Interviewer: What is the target?

Designer: The relaxase of Tn5252 from Streptococcus, or possibly one domain of it. Relaxases nick DNA to begin its transfer between bacteria.

Interviewer: The target sequence is: MVVTKHFATHGKKYRRSLIKYILNPDKTDNLKLVSDFGMSNYLDFPSYEEMVEMYNINFTNNDKLYESRNDRQEKHQQTIHAHHLIQSFSPEDNLTPEEINHIGYETIMELTGGRFRFIVATHTDKNHTHNHILINAIDRN

The starting design, a 91-residue minibinder, is: PEYVKAALPLTEEIIDALEKGENLKDIADSITDFVIQVEMSPEVGQQLMRVADIILVASEDPDFDINKPSEVSRELISALAKLIEILKREQ

Where does it sit?

Designer: Across the target's strands, including K5, F7 and I86, its loop around K126, and a helical stretch bearing aromatic Y14 and Y21 and positively charged K13, R16 and K20. All structures and binding effects here are computed, and none has been tested experimentally.

Interviewer: Each design starts from the best so far, the parent sequence. If we swap L to Y at position 56, does binding suffer?

Designer: Yes, it is predicted to. In the binder's third helix, L56 rests against the target's Y21. Tyrosine keeps that contact, but the binder's D29 loses its hydrogen bond to Y21, so the bulkier ring may disturb its neighbors.

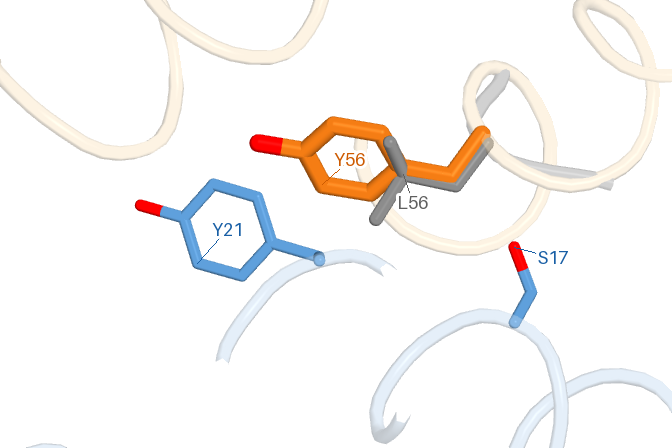
L to Y at position 56 beside target S17 and Y21, with the old side chain gray, the new one orange and target residues blue. In every panel, a dashed line is a polar contact in that particular model; some don't hold up in repeat predictions, and the text doesn't count them.

Interviewer: I need a binder at least as good as the parent sequence. Does V to A at position 35 clear that bar?

Designer: Yes, it roughly matches it in the predictions, so the parent sequence stays. This second-helix residue loses its contact with the target's F7 but keeps its backbone hydrogen bond to K5, which needs no particular side chain.

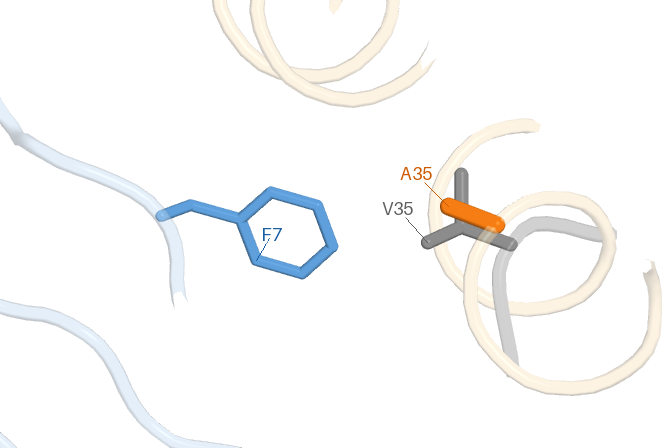
V to A at position 35, with target F7.

Interviewer: With E to P at position 39 and G to A at position 45, do we lose affinity?

Designer: Yes, predicted affinity falls. Proline in the binder's loop gives up a faint contact with the target's K5, while alanine in the third helix settles against F7. The binder's D53 also leaves the target's Y14. Proline may constrain the loop, or alanine may crowd F7; the pair can't be separated.

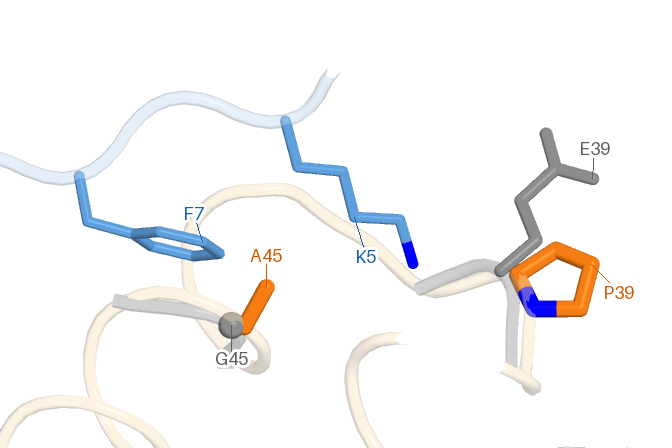
E to P at position 39 and G to A at position 45, with target K5 and F7.

Interviewer: Sort E to I at position 75: stronger binder, weaker binder, or no change?

Designer: Essentially no predicted change. In the fourth helix, E75 forms a salt bridge with the target's K13 and a hydrogen bond with Y14. Isoleucine only grazes Y14, which suggests those polar links add little overall.

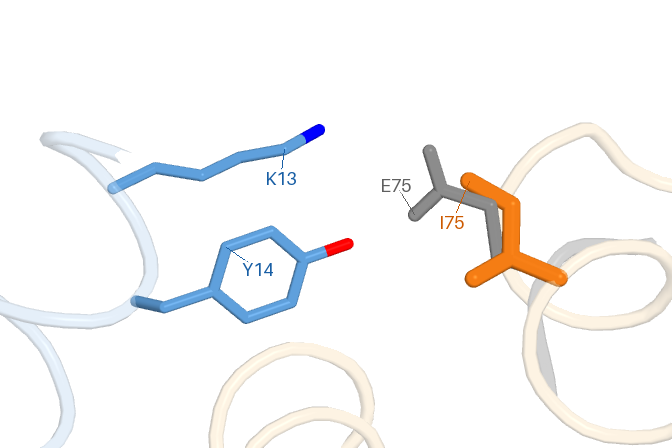
E to I at position 75, with target K13 and Y14.

Interviewer: Would I to R at position 36 be preferred over the parent sequence?

Designer: No, the parent sequence is predicted to bind far better. I36, in the second helix, lies against the target's I86 and H130. With arginine, no reliable bound arrangement emerges. Plausibly, this patch resists burying a positive charge.

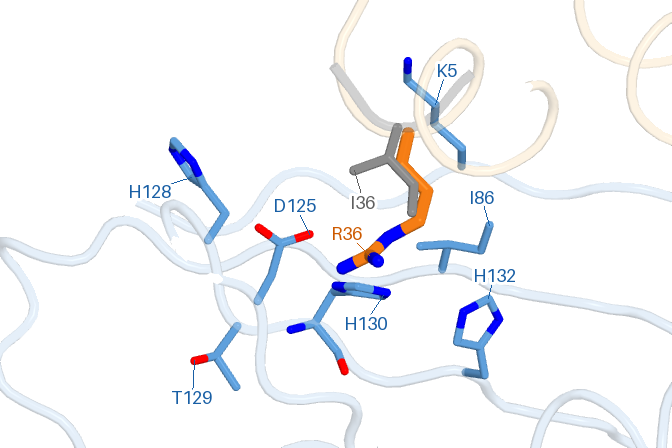
I to R at position 36, laid onto the earlier design's pose, with target residues including I86, H128 and H130.

Interviewer: Does binding suffer with D to E at position 33?

Designer: No, it is expected to hold about steady. D33, also in the second helix, has no lasting target contact. Glutamate carries the same charge farther out but only brushes the target's K126.

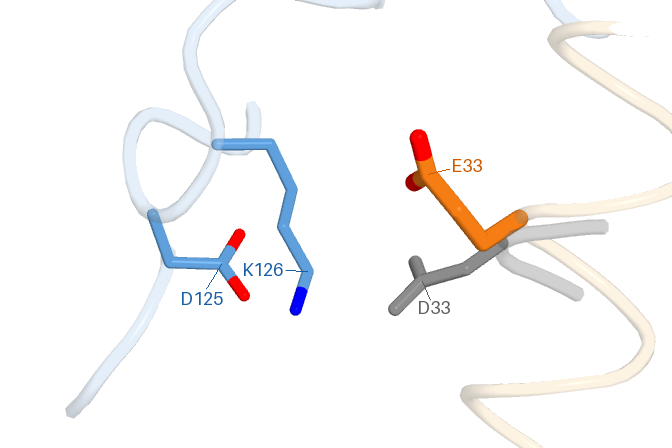
D to E at position 33, with target D125 and K126.

Interviewer: Does E to R at position 60 at least match the parent sequence?

Designer: No, it falls far short in the predictions. E60, in the third helix, makes a salt bridge with the target's K20. Arginine removes that attraction and puts a positive charge near the target's R16, probably adding repulsion.

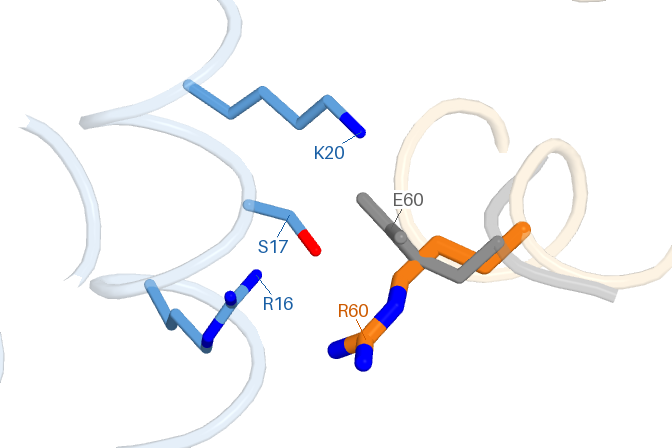
E to R at position 60, with target R16, S17 and K20.

Interviewer: Do we lose affinity with V to I at position 57?

Designer: Yes, modeled affinity drops. This third-helix valine sits against the target's K13 and Y14. Isoleucine reaches S17 too, but the binder's D53 loses Y14 and its E60 loses K20. Extra hydrocarbon may be a poor partner for that polar serine.

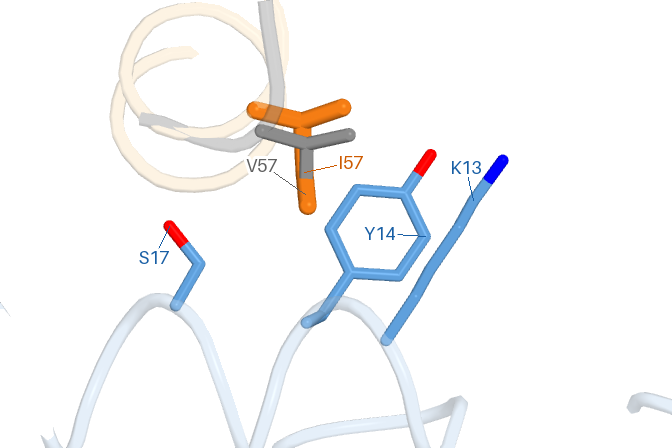
V to I at position 57, with target K13, Y14 and S17.

Interviewer: Take I to W at position 36 with V to H at position 57. Stronger, weaker or unchanged?

Designer: A stronger binder, as predicted, and the new parent sequence. Tryptophan's broad ring keeps the target's I86 and H130 and extends to S88, K126 and H128. Histidine keeps K13 and Y14 and, being polar, hydrogen bonds to S17. The binder's E60 trades K20 for links to R16 and S17. This design alone can't credit either swap.

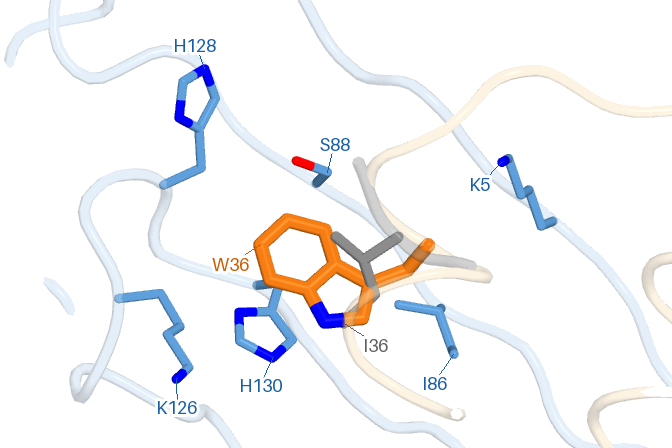
I to W at position 36, with target residues including I86, S88, K126, H128 and H130.

Interviewer: Would Q to V at position 46 with L to F at position 56 be preferred?

Designer: No, the parent sequence has far better predicted binding. Q46, in the third helix, hydrogen bonds to the backbone of the target's A8; valine's side chain can't, and loses touch. Phenylalanine spreads beyond Y21 to S17 and K20, while the binder's H57 loses K13. Either swap could be responsible, though the earlier tyrosine hints that rings fit poorly at 56.

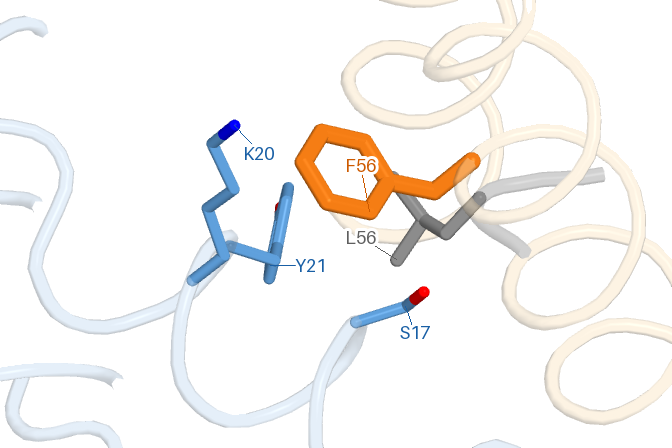
L to F at position 56, with target S17, K20 and Y21.

Interviewer: Does binding suffer with A to M at position 52 and H to V at position 57?

Designer: Yes, in the models it does. Methionine reaches from the third helix to the target's Y21, where alanine had no stable contact, and the binder's D29 stops leaning on that ring. Valine keeps K13 and Y14 but forfeits the S17 hydrogen bond. That is consistent with histidine helping, but methionine could equally be hurting.

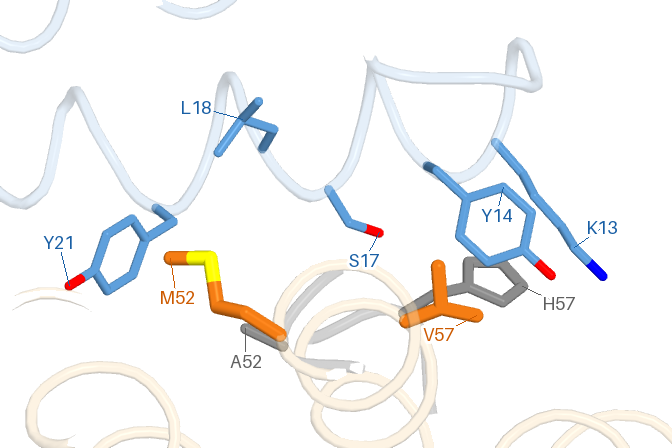
A to M at position 52 and H to V at position 57, with target K13, Y14, S17, L18 and Y21.

Interviewer: Does D to E at position 53 reach the standard of the parent sequence?

Designer: Yes, its computed binding is about equal, so we don't adopt it. D53, in the third helix, skims the target's T9, Y14 and L18. The longer glutamate meets T9 and hydrogen bonds to it, but the binder's D29 loses its close fit with Y21, perhaps offsetting that.

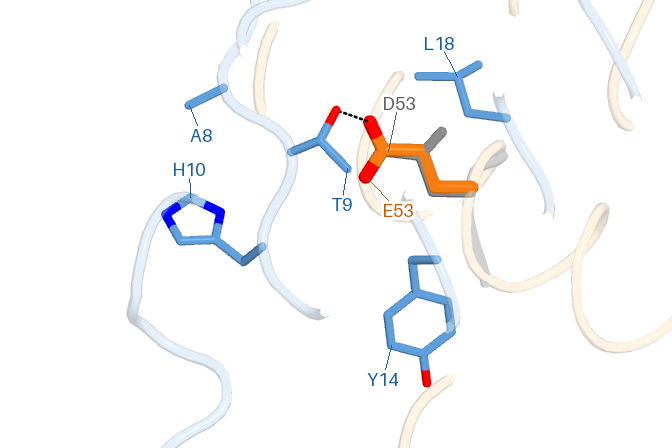
D to E at position 53, with target residues including T9, Y14 and L18.

Interviewer: Do we lose affinity with V to S at position 38 and E to Y at position 75?

Designer: Yes, predicted affinity falls sharply. Serine keeps the binder loop's backbone hydrogen bond to the target's K5. Tyrosine lies against Y14, giving up glutamate's polar links to K13 and Y14, and the binder's H57 and E60 both release S17. Isoleucine was tolerated at 75, so ring bulk or the loss of valine may matter more than charge, but the contacts don't settle it.

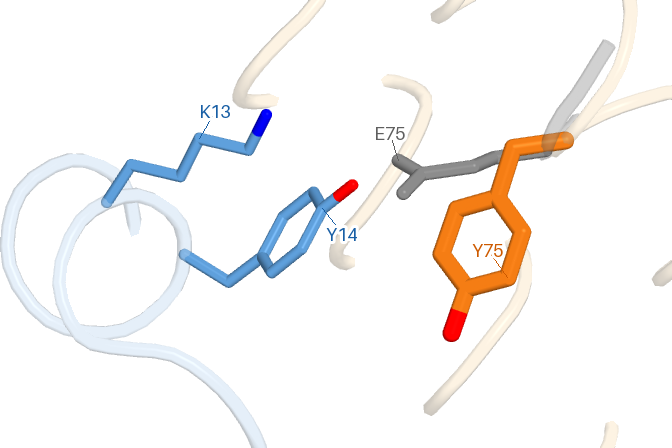
E to Y at position 75, with target K13 and Y14.

Interviewer: Which bin for T to I at position 32: stronger, weaker or no change?

Designer: Stronger predicted binding, and it becomes the parent sequence. In the second helix, T32 only lightly meets the target's Y21, I86 and H132. Isoleucine nestles against Y21, and a nonpolar side chain likely suits that ring better. The binder's E60 returns from R16 to K20, and both its bond and H57's to S17 disappear, so those seem dispensable.

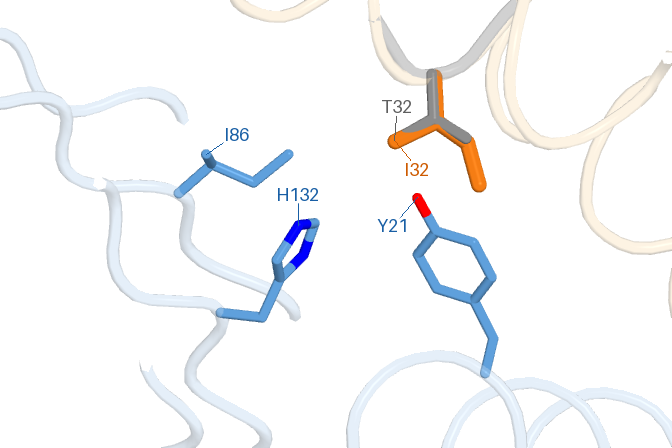
T to I at position 32, with target Y21, I86 and H132.

Interviewer: Would D to Y at position 29 with D to W at position 53 be preferred?

Designer: No, the models favor the parent sequence. At 29, in the second helix, tyrosine still meets the target's Y21 but loses the hydrogen bond to it and the salt bridge to K27. Tryptophan covers F7, A8, T9, Y14, L18 and H84, hydrogen bonding to H84, yet the binder's R50 loses its hold on H10 and Y14. The new surface apparently doesn't repay the losses, though neither swap is isolated.

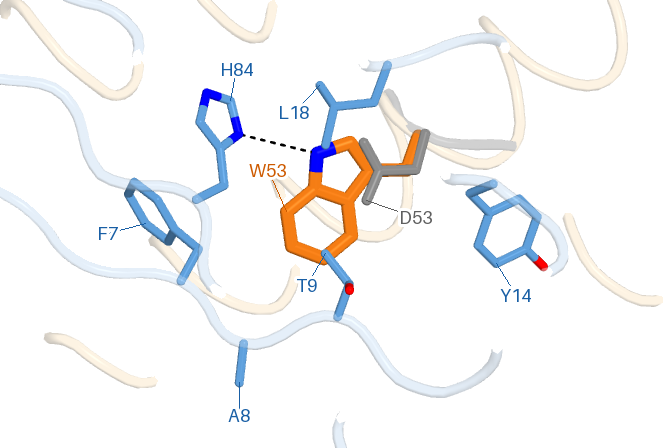
D to W at position 53, with target F7, A8, T9, Y14, L18 and H84.

Interviewer: If we swap W back to I at position 36, does binding suffer?

Designer: No, it is predicted to stay about level, and the parent sequence stands. Isoleucine gives up the target's S88, K126 and H128, keeps I86 and H130, and adds a backbone hydrogen bond to K5. Tryptophan's wider reach therefore seems optional here, which points tentatively to H57 for their joint gain.

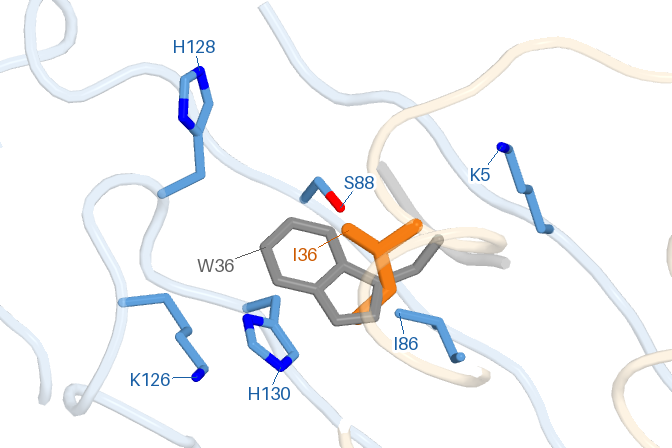
W to I at position 36, with target residues including I86, S88, K126, H128 and H130.

Interviewer: Which design is best overall?

Designer: The one carrying I32, W36 and H57. It is predicted to bind far better than the start, with a confidently modeled interface.

Its sequence is: PEYVKAALPLTEEIIDALEKGENLKDIADSIIDFVWQVEMSPEVGQQLMRVADIILHASEDPDFDINKPSEVSRELISALAKLIEILKREQ

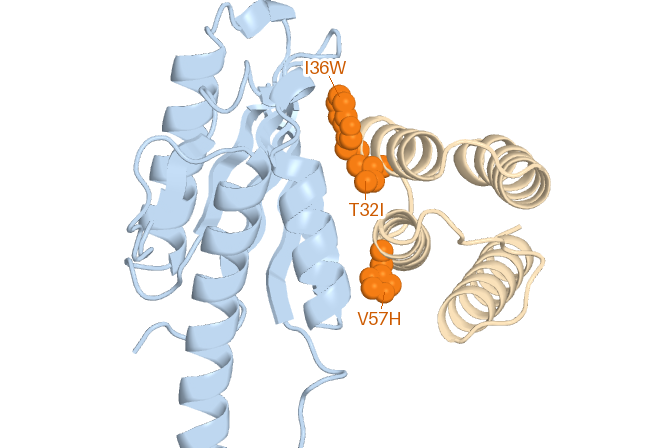
The final complex, with the target pale blue, the binder pale orange and side chains that differ from the start as orange spheres.

Interviewer: What does this target want from a binder?

Designer: The predictions favor nonpolar cover for the target's Y21, from the binder's I32 and L56, and isoleucine or tryptophan at 36 over I86 and H130. They favor glutamate at 60, facing R16 and K20, and, less certainly, histidine at 57 against K13 and Y14. The best design also retains D29, Q46 and R50 as polar anchors, M49 against the target's F7, and backbone bonds from 35 and 38 to K5.

Binder positions 33, 35, 53 and 75 tolerate the modest swaps tried alone. The predictions argue against arginine at 36 or 60, isoleucine at 57 and aromatic rings at 56, and against added bulk that gains contacts while displacing existing ones.